Target, an HPr family phosphocarrier protein (possibly one domain of a longer chain): MGILNSKTNSNSDPEDPNSNKVVREFVVGNKLGLHARPAAMFVRIANRYNSEIWVEKDGEEINGKSIMGLMLLAAGCGSRLKVTAIGPDARDAVGDLQELISRKFDEE
Starting binder, a nanobody: EVQLQASGGGLVQAGGSLRLSCAASRSLSIESVMGWYRQAPGKQRELVASIIGGDRTIYPDSVKGRFAISRDNAENTVYLQMNSLKPEDTAVYYCNTIDDRLDEFWGQGTQVTVSS

Here is the predicted structure of the unmutated complex.
Amino acid sequence: MGILNSKTNSNSDPEDPNSNKVVREFVVGNKLGLHARPAAMFVRIANRYNSEIWVEKDGEEINGKSIMGLMLLAAGCGSRLKVTAIGPDARDAVGDLQELISRKFDEE
Amino acid sequence: EVQLQASGGGLVQAGGSLRLSCAASRSLSIESVMGWYRQAPGKQRELVASIIGGDRTIYPDSVKGRFAISRDNAENTVYLQMNSLKPEDTAVYYCNTIDDRLDEFWGQGTQVTVSS
């Protein structure tokens, strides 16, 4: 079983950030970076989930469900993004976003 | 399939103005995301301005207050008014749009050169 401590957290406190919080870093791999099309693809996936999704680059954090916010990050090829998902489906949300980013948003 | 024709670039002195145009080959939905990007030699392409829903605009800090994006009433042309131009604005400027299926289309680009 790969989830040894998530079930043994004696606090089922709904405010425990470790119960519903997933943080993962990604590197933008497509040549044109996080321009309009990748931002729209990201938002489409993020909107499938109830979790809050936040994206941070160089200390600036934006709502991952906001296409305007994502475009303003100006995340070029090679940018490091920290994605934080908070909510009951956070793991699935980050998994789908990881898959999109690993495919380079289906671009060069 | 949408074809975009960008025009209006040229050589201008620092402090001057230019107006770029981007004409689409057919009408685009009001919900389309339309924008301008620029790429200088040796640099990555970067956002300059975007317009969403016909009236929501986005500008990075480097051009905010100097550039204005707008969309034609006929909905087939987007403009970029560039004022107070600086040599660092020298680049090829590209317009783009994405459609409701997330297919993306780019114009060929128009060169803007700002002399000091």
């Amino acid at each position: 079983m790969g989830i040894l401590n998530s079930k043994t957290n004696s606090n089922s406190d709904p405010e425990d950030p470790n119960s519903n919080k997933v943080v993962r870093e990604f590197v933008v791999g497509n040549k044109l970076g996080l321009h309009a099309r990748p931002a729209a693809m990201f938002v489409r996936i993020a909107n499938r989930y109830n979790s809050e999704i936040w994206v941070e680059k160089d200390g600036e954090e934006i709502n991952g469900k906001s296409i305007m916010g994502l475009m303003l990050l100006a995340a070029g090829c090679g940018s490091r993004l920290k994605v934080t998902a908070i909510g009951p489906d956070a793991r699935d949300a980050v998994g789908d976003l990881q898959e999109l980013i690993s495919r380079k948003f289906d671009e060069e | 399939e949408v074809q975009l024709q960008a025009s209006g670039g040229g050589l201008v002195q620092a402090g001057g103005s230019l107006r770029l145009s981007c004409a689409a080959s057919r009408s685009l939905s009001i919900e389309s995301v339309m924008g301008w990007y620029r790429q200088a030699p040796g640099k990555q392409r970067e956002l300059v301005a975007s317009i969403i829903g016909g009236d929501r605009t986005i500008y990075p800090d480097s051009v905010k207050g100097r550039f204005a994006i707008s969309r034609d009433n006929a909905e087939n042309t987007v403009y970029l008014q560039m004022n107070s131009l600086k040599p660092e604005d020298t680049a090829v400027y590209y317009c783009n749009t994405i459609d409701d299926r997330l297919d993306e289309f780019w114009g060929q680009g128009t060169q803007v050169t700002v002399s000091s």

HPr proteins relay phosphate during bacterial sugar uptake. Residues are numbered sequentially along each chain as shown, so the nanobody numbers follow no antibody scheme. No binding measurement stands behind this text: structures and effects alike are computed predictions.

The modelled site on the target combines a greasy patch with a charged rim. Ile67, Met68, Met71 and Leu72 lie on one helix; Ala36, Arg37, Ala40, Met41 and Arg44 lie on another. Loops add Lys31, Leu32, His35, Gly76, Cys77 and the acidic Glu107. In the starting binder, CDR2 Ile58 covers Met68, Met71 and Leu72. CDR3 supplies Ile98 against Ala36 and Arg37, Leu102 against Ala40, Met41 and Arg44, and Glu104, which hydrogen-bonds His35 and lies against Arg37. Framework residues Tyr37, Gln44, Arg45, Leu47 and Trp106 complete the contact.

Each round tests a pair of edits on the reference, meaning the best design so far. Try to answer each problem before reading its solution.

Problem: Does combining Ile30→Ser with Ser32→Leu, both in the binder's CDR1, reduce its predicted affinity for the target?

Solution: No, affinity is predicted to increase, and both edits enter the reference. Neither residue has a steady target contact before or after. The changes appear nearby: the binder's Val33 now meets target Ala36 and Met71, and its Ile52 reaches Ile67. An indirect effect on these neighbors is possible, but the contacts do not show which edit matters.

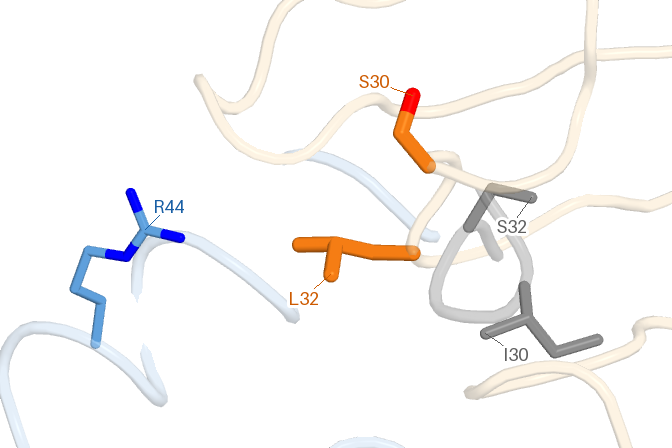
Close-up of binder edits Ser32→Leu and Ile30→Ser with target Arg44; old side chains are gray, new ones orange and the target's residues blue. Each close-up shows one of several predicted models, with close polar atoms joined by dashes; a bond that most other predictions lack is treated as absent in the text.

Problem: I was wondering whether you might tell me if changing Glu31→Leu in CDR1 and Arg56→Lys in CDR2 is expected to make this a weaker binder of the target.

Solution: Not weaker; stronger, by prediction, and the reference takes on both edits. Residue 31 has no steady target contact with either side chain. Residue 56 lies against target Met68 as arginine and still does as lysine, which also keeps the positive charge. Binder Ile98 loses its contact with target Ala36, so the contacts do not explain the gain.

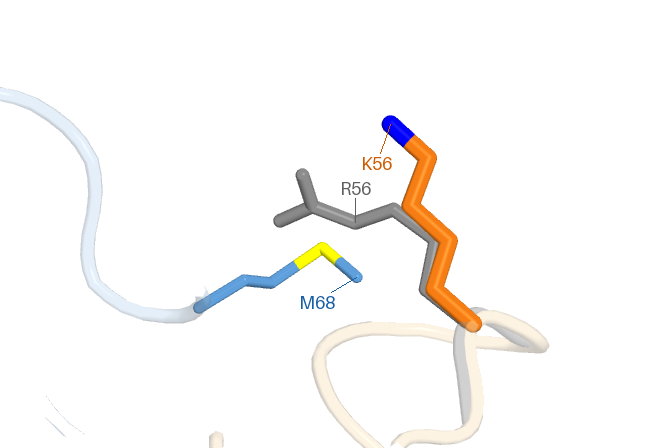
Close-up of binder edit Arg56→Lys with target Met68.

Problem: If we make Ser50→Asp in CDR2 and Glu104→Phe in CDR3, do we lose predicted affinity?

Solution: Yes, affinity is predicted to fall by a large margin, and the reference is unchanged. Ser50 only grazes target Met71. Glu104 does more, hydrogen-bonding His35 and resting on Arg37, although Glu107, also acidic, is close by. The edited design cannot be placed reliably on the target, so its new contacts are unknown. One likely factor is that phenylalanine removes the negative charge facing Arg37, but the Asp50 edit may contribute too.

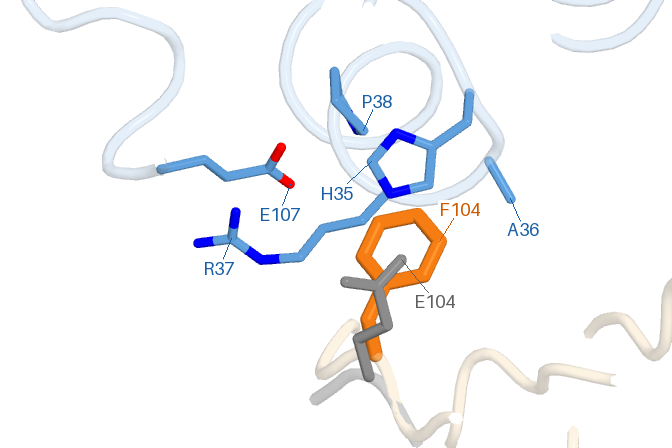
Close-up of binder edit Glu104→Phe, laid onto the earlier design's pose, with target His35, Ala36, Arg37, Pro38 and Glu107.

Problem: I'd be much obliged if you could tell me whether Ile52→Val in CDR2, made with Arg101→Asp in CDR3, improves the predicted affinity of this binder for the target.

Solution: No, affinity is predicted to hold steady, and neither edit is adopted. Ile52 touches target Ile67 and Met68; valine keeps only Met68, perhaps because it is smaller. Residue 101 has no steady target contact as arginine or as aspartate. The pair is tolerated, though opposing effects could be hidden within it.

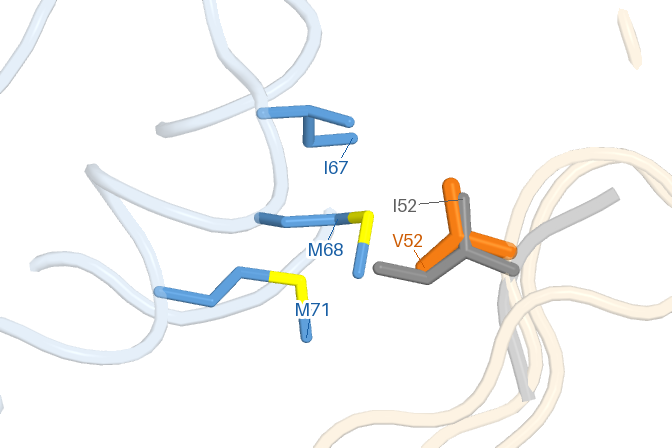
Close-up of binder edit Ile52→Val with target Ile67, Met68 and Met71.

Problem: Should Lys56→Leu in CDR2 together with Glu104→Leu in CDR3 be considered a predicted gain-of-binding variant?

Solution: No, it is predicted to lose binding heavily, so the reference stands. Before the edits, Lys56 lies along target Met68, while Glu104 bonds to His35 and sits against Arg37. Afterward the model gives no dependable placement. Leucine can offer neither a hydrogen bond nor a charge at position 104, a plausible part of the loss, but the Lys56 edit is not separated from it.

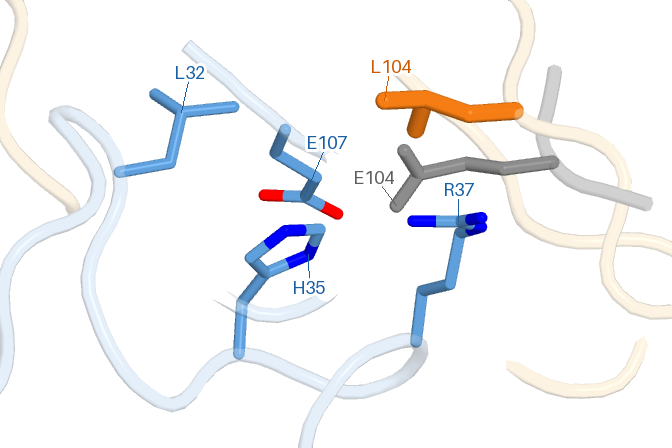
Close-up of binder edit Glu104→Leu with target Leu32, His35, Arg37 and Glu107.

Problem: Does Thr57→Pro in CDR2 with Leu102→Val in CDR3 confer improved predicted recognition of the target?

Solution: No, recognition is predicted to worsen greatly; the reference keeps Thr57 and Leu102. Thr57 makes only slight contact with target Met68, and proline makes none. Leu102 covers Ala40, Met41 and Arg44, whereas the shorter valine misses Met41. Elsewhere, Lys56 loses Met68 and Ile58 loses Met71, while Ile98 regains Ala36. Less cover over the target's methionines may explain the drop, without showing which edit is responsible.

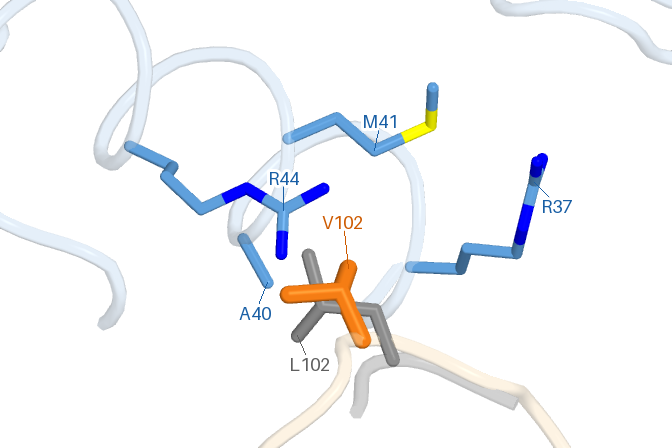
Close-up of binder edit Leu102→Val with target Arg37, Ala40, Met41 and Arg44.

Problem: Does making Thr57→Gln and Ile58→Phe, neighbors in CDR2, reduce the binder's predicted affinity for the target?

Solution: Yes, affinity is predicted to decrease sharply, and both edits are dropped. Thr57 is a marginal contact at target Met68, but Ile58 is central, lying over Met68, Met71 and Leu72. No trustworthy pose emerges for the variant. Phenylalanine is larger than isoleucine, flat and aromatic, and may fit poorly among these side chains; glutamine's share remains open.

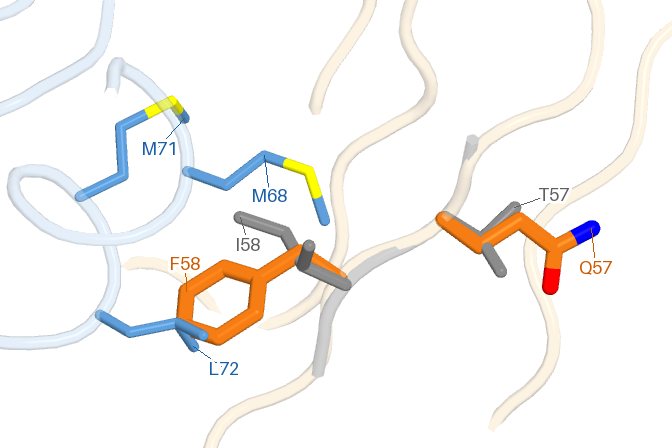
Close-up of binder edits Ile58→Phe and Thr57→Gln, laid onto the earlier design's pose, with target Met68, Met71 and Leu72.

Problem: I was wondering whether you might tell me if the change Ile98→Leu plus Asp103→Asn, both in CDR3, is expected to make this a weaker binder of the target.

Solution: Not weaker; stronger, according to the prediction, and both edits join the reference. Ile98 touches target Arg37, and Leu98 touches both Arg37 and Ala36. Leucine is equally greasy but differently branched, which may help it reach both. Residue 103 has no steady target contact in either form, so its contribution cannot be read from the contacts.

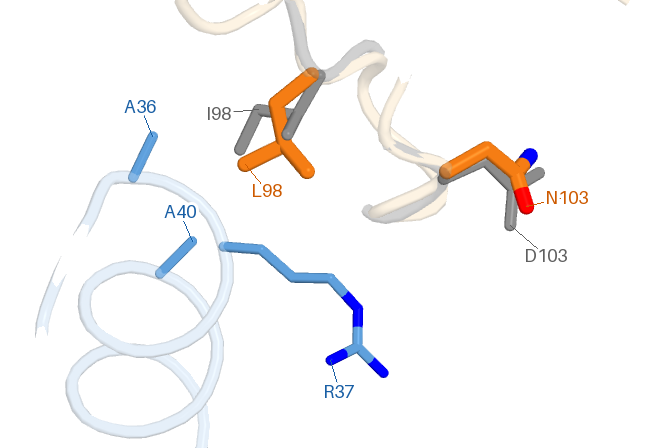
Close-up of binder edits Ile98→Leu and Asp103→Asn with target Ala36, Arg37 and Ala40.

Problem: If we make Tyr59→Leu in CDR2 and Glu104→Tyr in CDR3, do we lose predicted affinity?

Solution: Yes, a large fall in affinity is predicted, and the reference does not move. Tyr59 has only a fringe contact with target Leu72, while Glu104 holds His35 and Arg37. The variant's position on the target is too uncertain to list new contacts. Tyrosine is polar at its tip but carries no negative charge for Arg37, which may matter here; the loss of Tyr59 is a second possible cause.

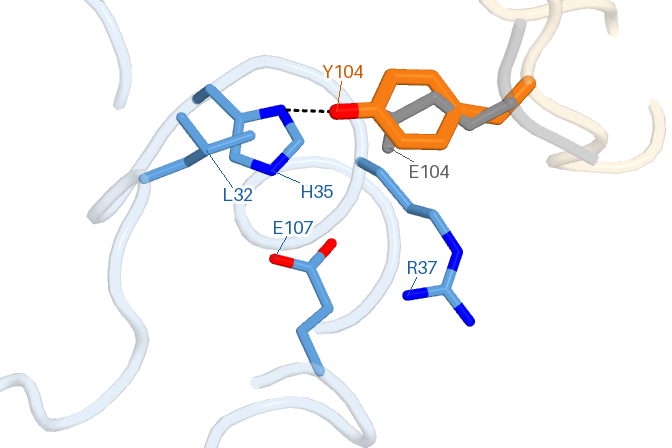
Close-up of binder edit Glu104→Tyr with target Leu32, His35, Arg37 and Glu107.

Problem: I'd be much obliged if you could tell me whether Leu102→Ile with Glu104→Gln, both in CDR3, improves the predicted affinity of this binder for the target.

Solution: No, affinity is predicted to drop steeply, and the reference keeps its leucine and glutamate. Yet most contacts survive. Ile102 touches target Met41 and Arg44, as leucine does, and adds Ala40. Gln104 still hydrogen-bonds His35 and lies against Arg37. Binder Gln44 loses its packing against Cys77. What glutamine clearly lacks is the negative charge, a reasonable suspect beside Arg37, though the isoleucine edit is not cleared.

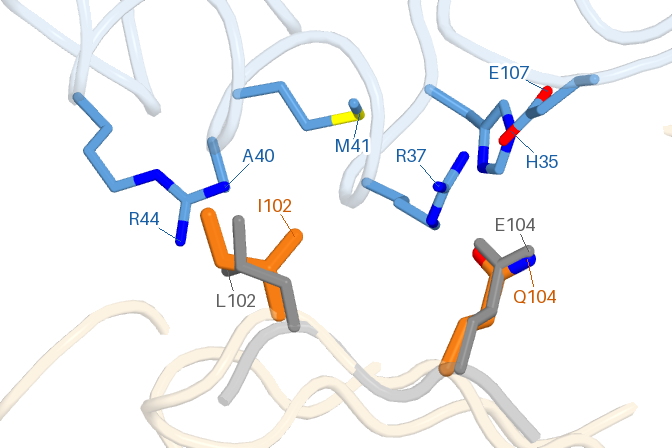
Close-up of binder edits Leu102→Ile and Glu104→Gln with target His35, Arg37, Ala40, Met41, Arg44 and Glu107.

Problem: Should Ile52→Ser in CDR2 combined with Glu104→Leu in CDR3 be considered a predicted gain-of-binding variant?

Solution: No, a large loss of binding is predicted, and the reference is retained. Ser52 keeps Met68 of the target but not Ile67. Leu104 still rests on Arg37 but gives up the hydrogen bond to His35. The damage spreads: Val33 leaves Ala36, Tyr37 loses its hydrogen bond to the Ala36 backbone, and Gln44 leaves Gly76. Serine is small and polar where the target is greasy, and leucine is uncharged beside Arg37, so either edit could contribute.

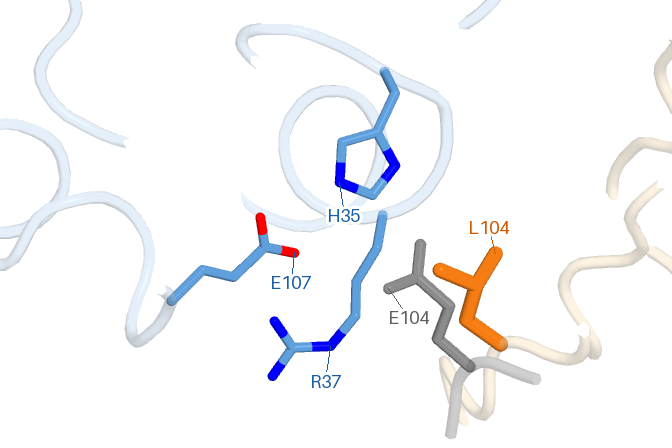
Close-up of binder edit Glu104→Leu with target His35, Arg37 and Glu107.

Problem: Does Val33→Asn in CDR1 with Ile52→Leu in CDR2 confer improved predicted recognition of the target?

Solution: No, recognition is predicted to worsen by a wide margin, so neither edit is kept. Val33 sits firmly against target Ala36 and Met71; asparagine merely brushes them. Leu52 holds Met68 but misses Ile67. Gln44 leaves Gly76 and Cys77, and Trp106 leaves His35, despite a new hydrogen bond from the Leu102 backbone to Arg37. A polar side chain in Val33's greasy setting is a likely weakness, but the pair does not isolate it.

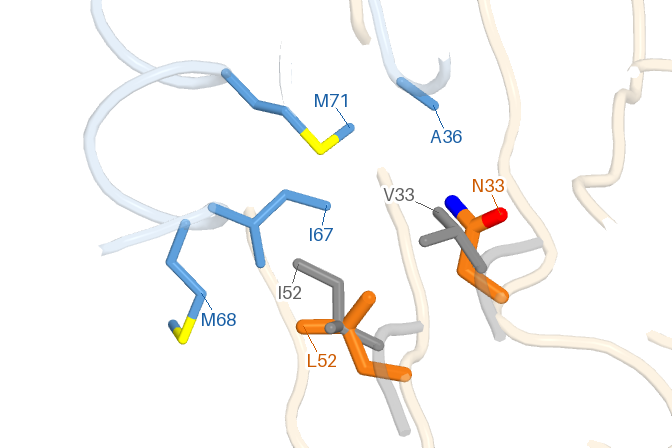
Close-up of binder edits Ile52→Leu and Val33→Asn with target Ala36, Ile67, Met68 and Met71.

Problem: Does pairing Val33→Asp in CDR1 with Ile58→Phe in CDR2 reduce the binder's predicted affinity for the target?

Solution: Yes, affinity is predicted to decrease greatly, and the reference remains as it was. Val33 meets target Ala36 and Met71; Ile58 meets Met68, Met71 and Leu72. The model finds no reliable arrangement for the edited binder. Aspartate would put a charge against greasy side chains, a probable penalty, while phenylalanine brings extra bulk to the same patch. The two effects cannot be separated.

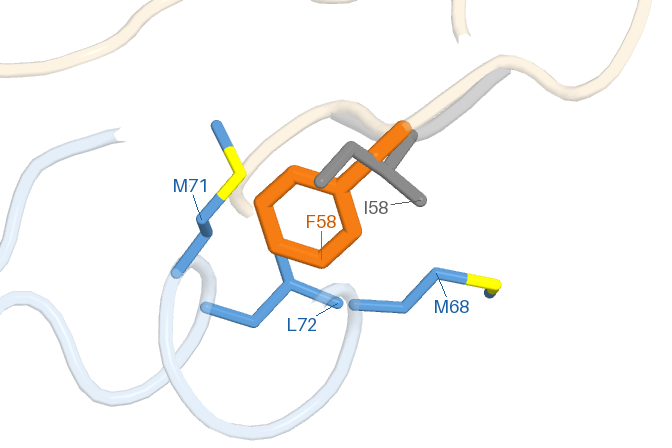
Close-up of binder edit Ile58→Phe, laid onto the earlier design's pose, with target Met68, Met71 and Leu72.

Problem: I was wondering whether you might tell me if the change Asp100→Tyr plus Glu104→His, both in CDR3, is expected to make this a weaker binder of the target.

Solution: Yes, a weaker binder is predicted, and the reference keeps both acidic residues. The backbone of Asp100 hydrogen-bonds target Arg44, and Tyr100 has no steady contact. His104 stays against Arg37 but loses the hydrogen bond to His35. Histidine also lacks glutamate's negative charge, which may be part of the cost, alongside the lost Arg44 bond.

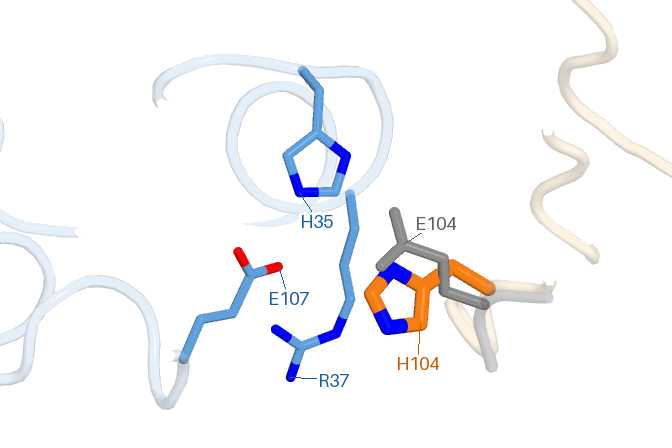
Close-up of binder edit Glu104→His with target His35, Arg37 and Glu107.

Problem: If we make Ile58→Leu in CDR2 and Asn96→Leu in CDR3, do we lose predicted affinity?

Solution: No, affinity is predicted to be kept, but without a gain the edits are not carried forward. Leu58 covers the same three target residues as isoleucine: Met68, Met71 and Leu72. Leu96 turns a faint touch on Ala36 into a real contact, and Glu104 gains a hydrogen bond to the Arg37 backbone. Leucine and isoleucine are alike in size and greasiness, which fits the even result at position 58. Why the added contacts bring no benefit is unclear.

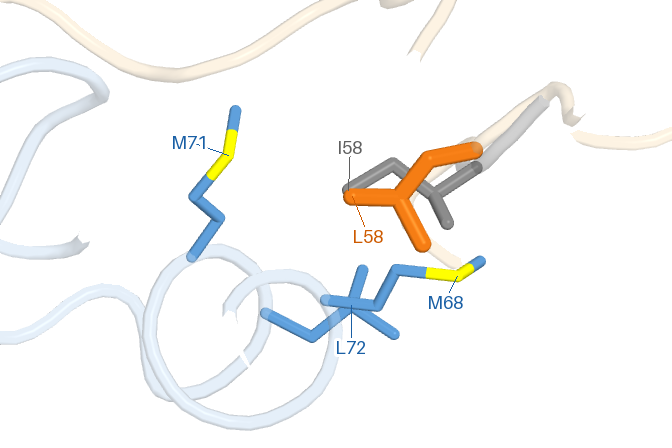
Close-up of binder edit Ile58→Leu with target Met68, Met71 and Leu72.

Problem: I'd be much obliged if you could tell me whether Ile58→Phe in CDR2, joined by Leu98→Met in CDR3, improves the predicted affinity of this binder for the target.

Solution: No, affinity is predicted to drop severely, and the reference is left alone. Ile58 covers Met68, Met71 and Leu72 of the target, and Leu98 covers Ala36 and Arg37. With both replaced, the binding pose is no longer dependable. Phenylalanine's aromatic bulk is again a plausible problem at position 58; methionine's effect cannot be judged from this pair.

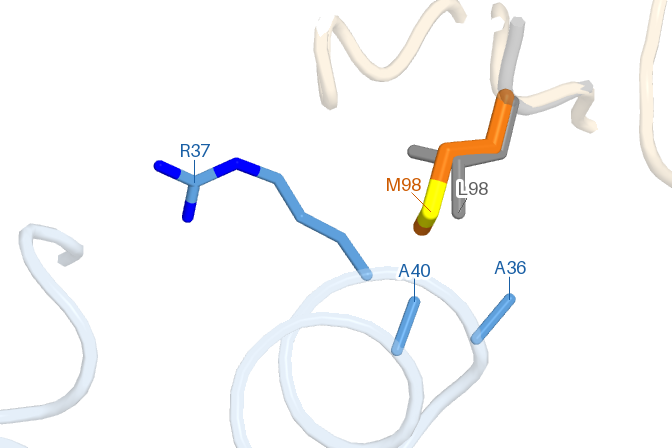
Close-up of binder edit Leu98→Met, laid onto the earlier design's pose, with target Ala36, Arg37 and Ala40.

The best design overall is therefore the reference from the Ile98→Leu and Asp103→Asn round. It also carries Ile30→Ser, Glu31→Leu, Ser32→Leu and Arg56→Lys, and is predicted to bind far better than the starting binder.

Final binder: EVQLQASGGGLVQAGGSLRLSCAASRSLSSLLVMGWYRQAPGKQRELVASIIGGDKTIYPDSVKGRFAISRDNAENTVYLQMNSLKPEDTAVYYCNTLDDRLNEFWGQGTQVTVSS

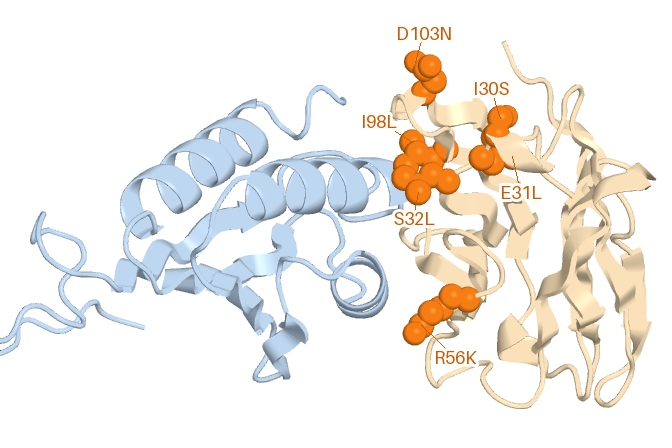
The whole final complex, with the target pale blue, the binder pale orange and the side chains that differ from the start shown as orange spheres.

What does this target want from a binder? The predictions favor a greasy surface over Ala36, Ile67, Met68, Met71 and Leu72. At position 58, isoleucine or leucine serves; phenylalanine appears only in heavily losing pairs. Position 33 favors valine over asparagine or aspartate, though both polar edits came with partners. Position 52 tolerates valine, while serine and leucine appear only in losing pairs. Leucine is the favored choice at 98, and also at 102, where valine and isoleucine fare badly in company.

Beside His35 and Arg37, the predictions favor glutamate at position 104. Phenylalanine, leucine, tyrosine, glutamine and histidine all appear in losing pairs, and all lack its negative charge. No round tests position 104 alone, but the pattern is consistent. Lysine suits position 56, next to Met68, and Thr57 is best left in place, with the same caution about paired edits.

Tyr37, Gln44, Arg45, Leu47 and Trp106 also carry the modelled interface, but no round edits them, so keeping them is the cautious choice. Finally, edits at positions 30, 31, 32 and 103 accompany predicted gains without touching the target steadily, a reminder that a contact list does not explain everything.